Designing an antibody Fv against a bacterial DUF4325 domain-containing protein

The binder covers a mostly helical surface of this DUF4325 domain-containing protein, where nonpolar side chains lie among serines, threonines and charged residues. All structures and binding outcomes here are computed predictions, not assay measurements.

Target: MRIELKKFGNNLSSRPAGKEAYLSARAYILPKDKNEKVEIDFTGVDVLTPSWADEFLTPIKKEFGDNLVLLPSNNVTIKSTLEFLEEIK

Starting design: VH: EVQLVQSGAEVKKPGASVKVSCKASGYTFTDYIMHWVRQAPGQGLEWIGYIKPSSGKTTYRRKFQGRVTMTADTSTSTVYMELSSLRSEDTAVYYCARDAHPRLPIGMAYWGQGTLVTVSS VL: DVQVTQSPSSLSASVGDRVTITCRSSQSLYLSTRFHIYSWYLHKPGKAPQLLIYEASTRASGVPDRFSGSGSGTDFTLTISSLQPEDFATYYCQQTRRKIFTFGQGTKVEIK

Backbone model:
Amino acid sequence: MRIELKKFGNNLSSRPAGKEAYLSARAYILPKDKNEKVEIDFTGVDVLTPSWADEFLTPIKKEFGDNLVLLPSNNVTIKSTLEFLEEIK
Amino acid sequence: EVQLVQSGAEVKKPGASVKVSCKASGYTFTDYIMHWVRQAPGQGLEWIGYIKPSSGKTTYRRKFQGRVTMTADTSTSTVYMELSSLRSEDTAVYYCARDAHPRLPIGMAYWGQGTLVTVSS
Amino acid sequence: DVQVTQSPSSLSASVGDRVTITCRSSQSLYLSTRFHIYSWYLHKPGKAPQLLIYEASTRASGVPDRFSGSGSGTDFTLTISSLQPEDFATYYCQQTRRKIFTFGQGTKVEIK
Repeated sequence: MRIELKKFGNNLSSRPAGKEAYLSARAYILPKDKNEKVEIDFTGVDVLTPSWADEFLTPIKKEFGDNLVLLPSNNVTIKSTLEFLEEIK
Repeated sequence: EVQLVQSGAEVKKPGASVKVSCKASGYTFTDYIMHWVRQAPGQGLEWIGYIKPSSGKTTYRRKFQGRVTMTADTSTSTVYMELSSLRSEDTAVYYCARDAHPRLPIGMAYWGQGTLVTVSS
Repeated sequence: DVQVTQSPSSLSASVGDRVTITCRSSQSLYLSTRFHIYSWYLHKPGKAPQLLIYEASTRASGVPDRFSGSGSGTDFTLTISSLQPEDFATYYCQQTRRKIFTFGQGTKVEIK
């Protein structure tokens, strides 16, 4: 399954927005089977902040483990946000 | 309401240590990172480090590495910062500050009232 | 460690003025990331600092919309669209890189 993050907007910032996006994805998009592959597509996203990303990606990683795949991006804010989240672990 | 209440002012001699406390209330203590920041007279803000109260893990600015120790007591919801081998340039107001975001060190949203530490001979 | 420099160091302004403060990090092209996490703080004598902006452009809770943050790379800007009497203070930017928080030297905004 592939989730296009641009469906939540071009500017993915703030904790409340990230939480709302995760709850929506959990209710309507994410597979019930935690063994299914979930791919995150960052195409069309201009800004991703650590607060948004932590509320959306972190719970999905907890639920799906290695079945969560983050597709590559050349966007500076996305790369920096993902590096920051890895450093904080 | 989030509140951070710090211990009172201290006067110390060079070479001594100081331990400042910061008691937190109004939120789940272990959910948020606690920072320490100081301001020397006539100077700007200087970040010292942070502690994650849930695990006790700390991150310190390199300049303070080896002189600073931060601890957390979850039973009293209190963070401590100890600075050793004090010098006159350590004279400052010391602040504790809670992060804005659970689990992450994003920004310092709530601040204690400050503790003046004076180092003089 | 990264150095963070604010410009200007001080300014005089009147109520109603548009004020712009710039924050620049010392970044080596061979050591740098292209994006850093930035915050802005307001500090008045005798009071604790107050968070205004975090993650470059997100207003903290309760912060009026006359405060905005913007920028990319090594240059970040705080803008106050219409200065109010309570806005005369010292402003600090702060960068986060590799878990380390670095404050700028501060910008004092004084009444003209």

Numbering is sequential along each chain rather than by an antibody scheme. Each variant is built on the running best, initially the starting design.

1. Q: How do heavy-chain H101S and light-chain I37W and R98Y affect binding? A: Predicted binding is about the same, so the start remains the running best. Heavy-chain Ser101 hydrogen-bonds to target Arg15, replacing histidine's contacts with Arg15, Ser51 and Asp54. Light-chain Trp37 keeps target Pro50 but trades Phe84 for Thr49 and a hydrogen bond to Ser80, while light-chain Tyr98 engages target Glu87. Gains and losses may cancel.

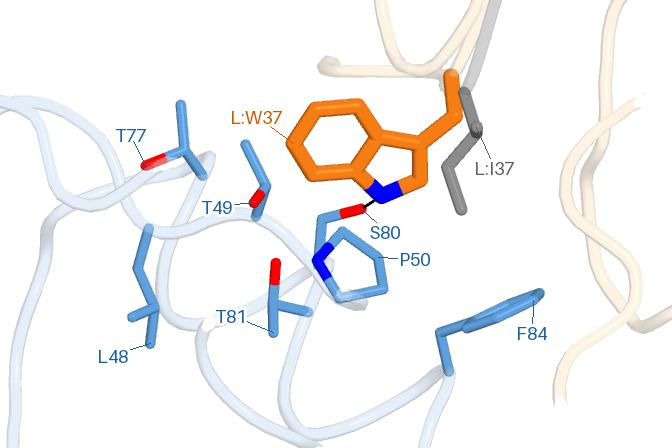
Light-chain I37W, old side chain gray and new orange, with target Thr49, Pro50, Ser80 and Phe84 in blue. Here and below, any dashes link polar atoms that lie close in one sampled model; a bond that most other predictions lack is treated as absent in the text.

2. Q: Would adopting heavy-chain H101E and light-chain T33S, H36L and I37F improve our hit? A: Yes, a large predicted improvement, and this becomes the running best. Heavy-chain Glu101 replaces histidine's contacts with a salt bridge to target Arg15, which also gains a backbone hydrogen bond from heavy-chain Pro102. Light-chain Phe37 lies against target Ser80 and Phe84, where isoleucine met Pro50 and Phe84. Light-chain Leu36 newly reaches target Thr77, and light-chain Ser33 loses a marginal contact. Charge pairing and aromatic packing plausibly help, though neither is tested alone.

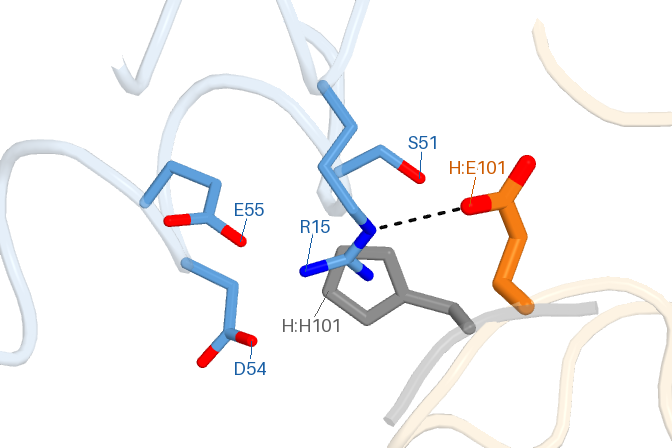
Heavy-chain H101E with target Arg15, Ser51 and Asp54.

3. Q: Are heavy-chain E101Y and R103D with light-chain R34L and F35Q harmful or helpful? A: Very harmful in the prediction. No reliable pose emerges, so the new contacts are unknown. The edits remove heavy-chain Glu101's charge and put an acid where heavy-chain Arg103 paired with target Asp54 and Glu55, which probably invites repulsion.

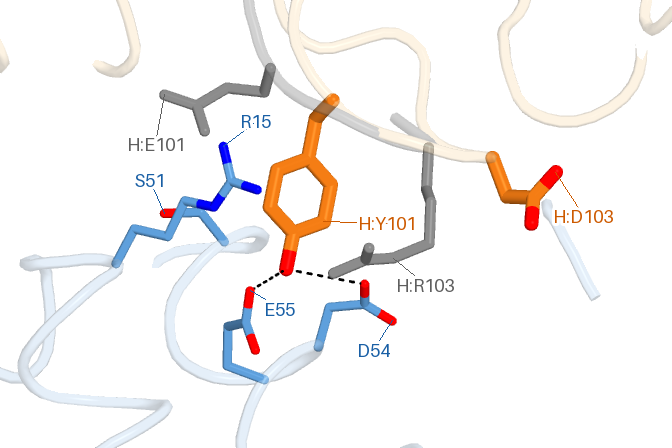
Heavy-chain E101Y and R103D with target Arg15, Asp54 and Glu55.

4. Q: Does a variant with heavy-chain L104V and P105E and light-chain F37N retain, exceed or fall short of the running best's binding? A: It is predicted to fall far short, and its placement is uncertain. The original residues cover target Pro50, Phe84 and Ile88, a greasy patch that smaller or polar replacements likely suit poorly.

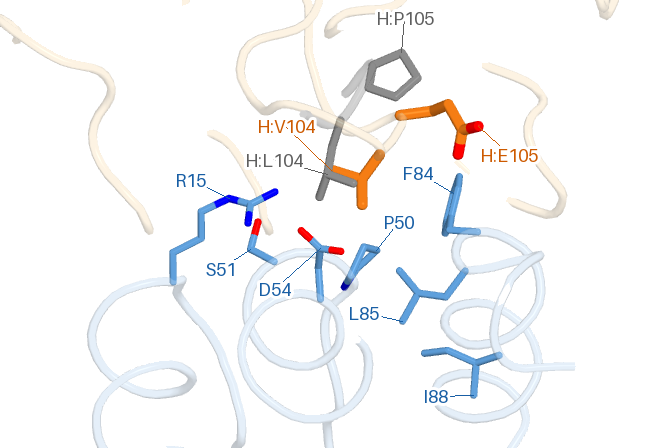
Heavy-chain L104V and P105E with target Pro50, Phe84 and Ile88.

5. Q: What is the effect of heavy-chain E101T, R103P and L104D with light-chain T96I? A: Strongly unfavourable for modelled binding, with no dependable structure to inspect. Both heavy-chain salt-bridging residues disappear, and aspartate replaces a leucine resting on target Pro50 and Asp54, possibly setting acid against acid.

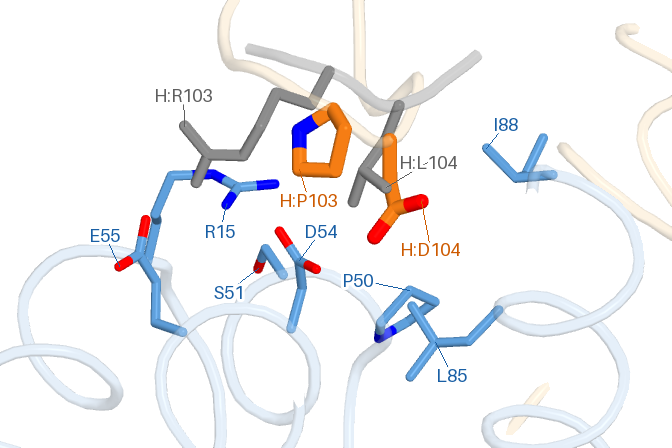
Heavy-chain L104D and R103P with target Pro50, Asp54 and Glu55.

6. Q: Would switching to light-chain L31D, T96I and F101L improve our hit? A: Yes, a predicted improvement, and these edits join the running best. Their own contacts do not explain it: light-chain positions 31 and 101 have no steady target contact before or after, and 96 still only grazes target Phe84. Elsewhere, heavy-chain Glu101 gains packing with target Arg15 and light-chain Ser33 with target Val76, while light-chain Glu55 loses target Thr49. The benefit may be indirect.

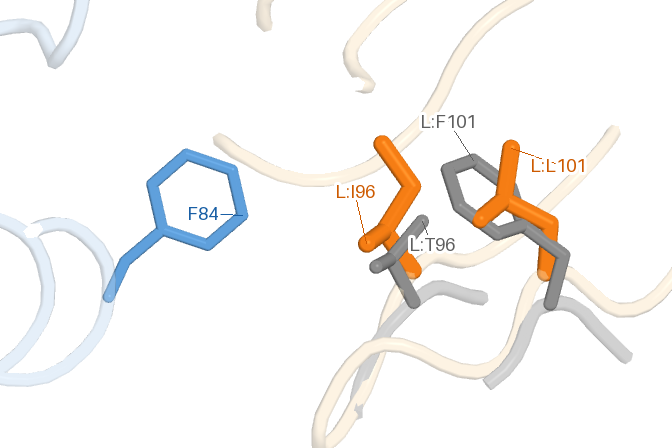
Light-chain T96I and F101L with target Phe84.

7. Q: Do heavy-chain L104R and light-chain R34H, F37T and I96M help or harm the complex? A: They are predicted to harm it greatly, leaving no trustworthy pose. Previously, light-chain Arg34 formed a salt bridge with target Glu83, while heavy-chain Leu104 and light-chain Phe37 shared target Pro50. Losing that charge and both nonpolar side chains could explain the drop.

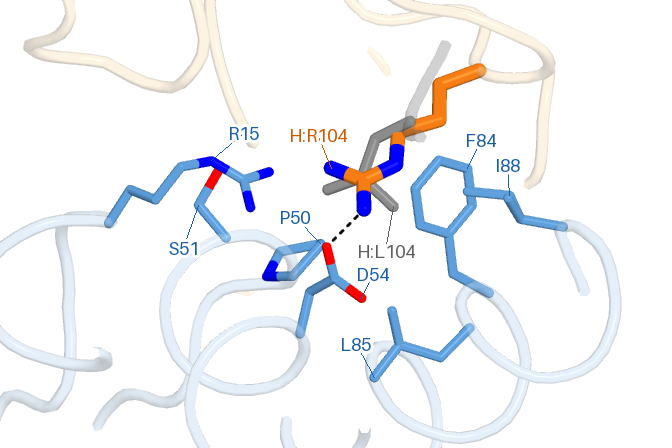
Heavy-chain L104R with target Pro50, Asp54 and Ile88.

8. Q: With heavy-chain K52N and light-chain F35L and R97Y, does binding match, exceed or trail the running best? A: It roughly matches in the prediction, and the edits are not kept. Heavy-chain Asn52 loses lysine's hydrogen bond to the target Ile88 backbone, and light-chain Leu35 loses the ring's contact with target Thr77. Light-chain position 97 has no steady contact either way. Both lost contacts appear dispensable here.

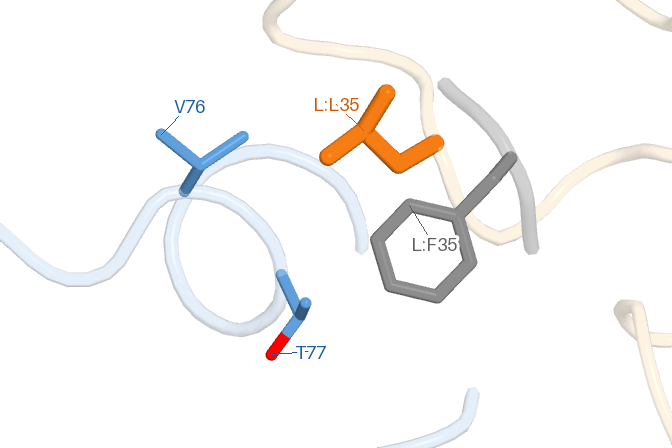
Light-chain F35L with target Val76 and Thr77.

9. Q: What do heavy-chain E101H and A109D with light-chain L36H and F37I do to binding? A: Predicted binding suffers badly. Three edits restore starting residues. Heavy-chain His101 rests on target Ser51 and Asp54 instead of pairing with Arg15, light-chain His36 loses target Thr49, and light-chain Ile37 loses target Ser80. This supports the value of variant 2's edits, although heavy-chain Asp109, without steady target contact, may also matter.

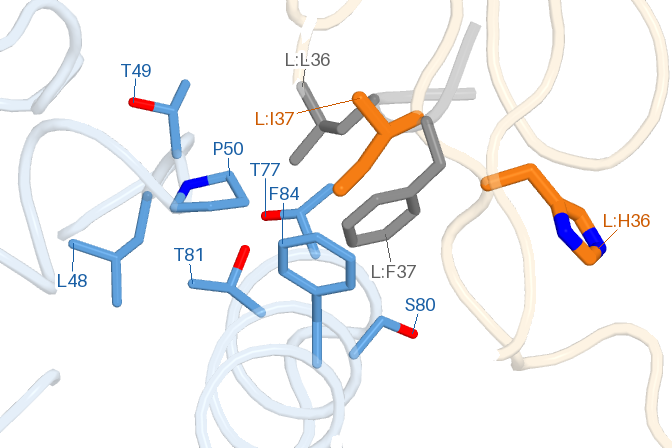
Light-chain F37I and L36H with target Thr49, Pro50, Ser80 and Phe84.

10. Q: Would heavy-chain P102E and P105V with light-chain S33N and R34Q give a better hit? A: No, a large predicted setback. Heavy-chain Glu102 keeps the backbone bond to target Arg15 but brings a like charge near target Glu55. Heavy-chain Val105 only brushes target Phe84 and Ile88, where proline packed. The light-chain edits forfeit a hydrogen bond to target Ser80 and the salt bridge to Glu83.

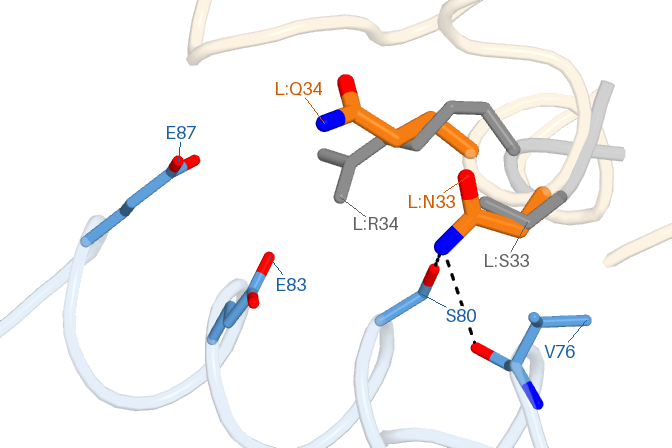
Light-chain S33N and R34Q with target Val76, Ser80 and Glu83.

11. Q: Are heavy-chain A100V, R103G and M108P with light-chain R98G helpful or harmful? A: Very harmful to the modelled complex. Heavy-chain Gly103 loses the salt bridges to target Asp54 and Glu55, and light-chain Arg34 loses its bridge to target Glu83. The other edited positions make little or no contact, though glycine and proline might reshape the loops.

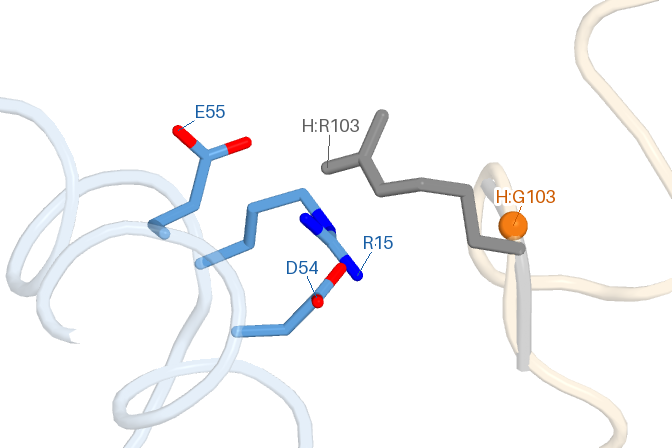
Heavy-chain R103G with target Arg15, Asp54 and Glu55.

12. Q: Does a variant with heavy-chain K52T and R103A and light-chain L36Y retain, exceed or fall short of the running best's binding? A: Its computed binding falls short. Heavy-chain Ala103 cannot pair with target Asp54 and Glu55, and light-chain Tyr36 loses target Thr49. Heavy-chain Thr52 drops the bond to target Ile88, but variant 8 tolerates that loss, making the other edits likelier causes.

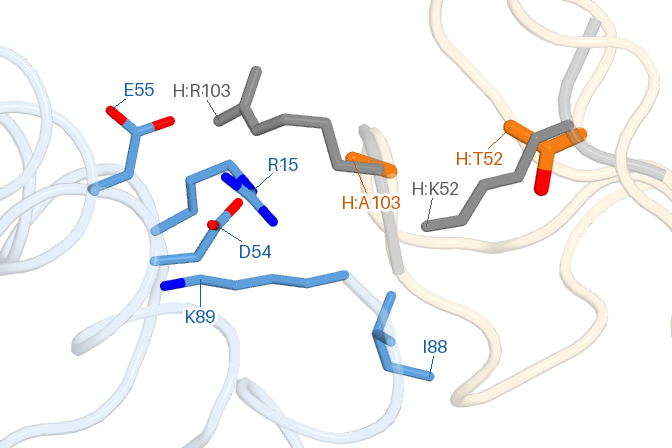
Heavy-chain R103A and K52T with target Asp54, Glu55 and Ile88.

13. Q: How does binding respond to heavy-chain L104H and light-chain S33T, F37L and R98S? A: Very unfavourably, by prediction. Heavy-chain His104 trades target Pro50 and Ile88 for Phe84, Leu85 and a hydrogen bond to Glu87. Light-chain Leu37 keeps only target Pro50, light-chain Thr33 loses the bond to target Ser80, and light-chain Ser98 loses a faint contact. The new interactions apparently cannot compensate.

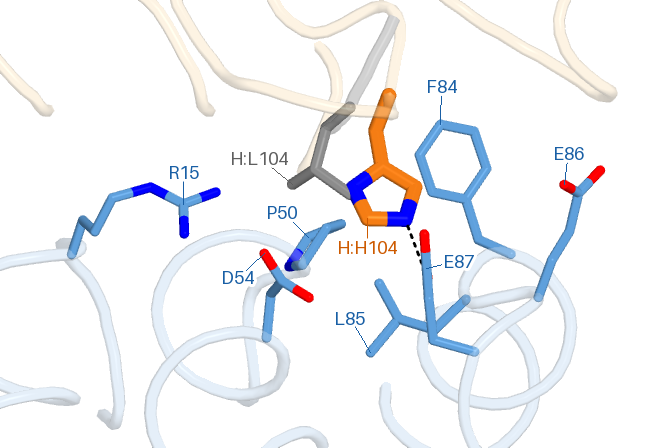
Heavy-chain L104H with target Pro50, Phe84, Leu85 and Glu87.

14. Q: Would taking heavy-chain L104Y and light-chain S33W, F37N and E55N improve our hit? A: No, a large predicted setback, with no credible pose. Bulky rings may crowd the sites of heavy-chain Leu104 and light-chain Ser33. The asparagines may sacrifice light-chain Phe37's packing and light-chain Glu55's hydrogen bonds to target Ser51.

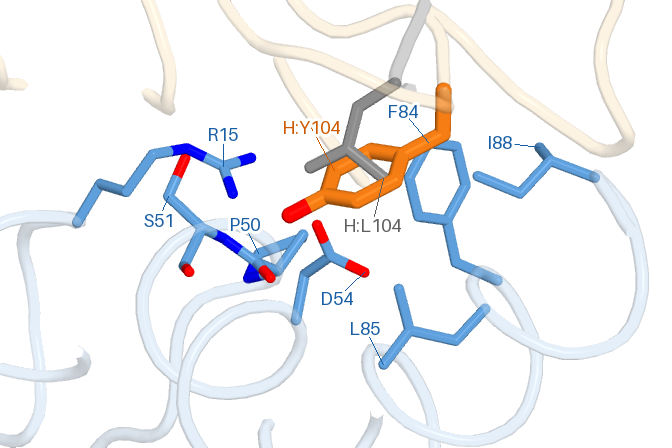
Heavy-chain L104Y, laid onto the earlier design's pose, with target Pro50, Asp54 and Ile88.

15. Q: Do heavy-chain K57F, P105D and I106M with light-chain F35W harm or help? A: They greatly harm predicted binding. Heavy-chain Asp105 still meets target Phe84 and Ile88, but putting a charge there is probably costly. Heavy-chain Phe57 loses a hydrogen bond to the target Lys89 backbone. Heavy-chain Met106 adds target Pro50 and light-chain Trp35 keeps target Thr77, so contact alone does not ensure a good match.

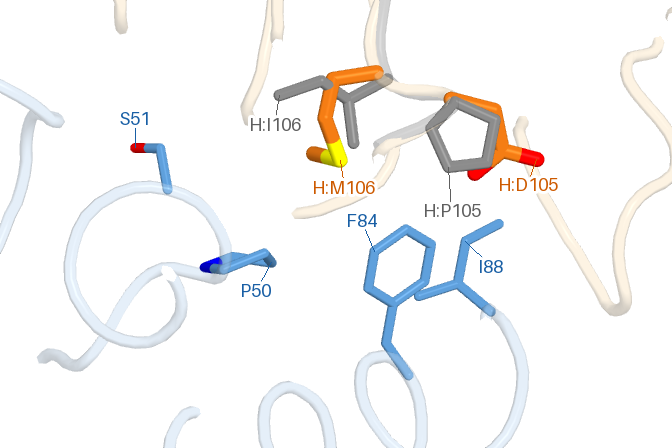
Heavy-chain P105D and I106M with target Pro50, Phe84 and Ile88.

The overall best is variant 6, predicted to bind far better than the start, with a confidently modelled interface. It carries heavy-chain H101E and light-chain L31D, T33S, H36L, I37F, T96I and F101L.

Final design: VH: EVQLVQSGAEVKKPGASVKVSCKASGYTFTDYIMHWVRQAPGQGLEWIGYIKPSSGKTTYRRKFQGRVTMTADTSTSTVYMELSSLRSEDTAVYYCARDAEPRLPIGMAYWGQGTLVTVSS VL: DVQVTQSPSSLSASVGDRVTITCRSSQSLYDSSRFLFYSWYLHKPGKAPQLLIYEASTRASGVPDRFSGSGSGTDFTLTISSLQPEDFATYYCQQIRRKILTFGQGTKVEIK

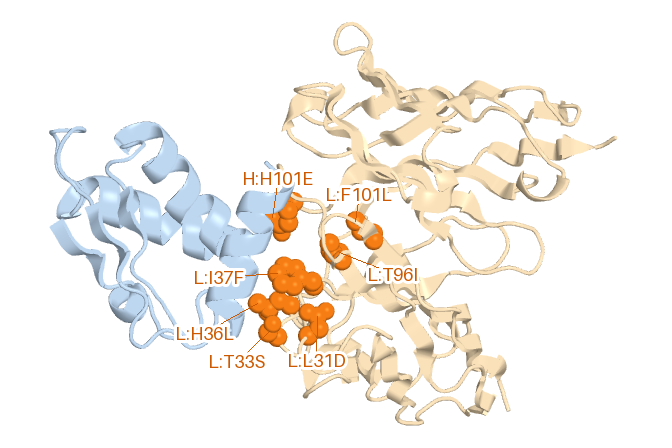
The whole final complex, target pale blue and binder pale orange, with side chains that differ from the start as orange spheres.

What does this target want? Every variant combines edits, so preferences at single positions are inferences. The predictions favour complementary charges: heavy-chain Glu101 for target Arg15, and heavy-chain Arg103 for target Asp54 and Glu55, despite its closeness to Arg15. Over target Pro50, Phe84 and Ile88, they favour nonpolar heavy-chain Leu104 and Pro105 with aromatic light-chain Phe37. Light-chain Ser33, Arg34 and Glu55 add polar links to target Ser80, Glu83 and Ser51, while heavy-chain position 52 and light-chain positions 35 and 97 seem more tolerant. The predictions disfavour removing the salt bridges, putting charged or polar groups on the nonpolar patch, and shrinking the side chains that cover it.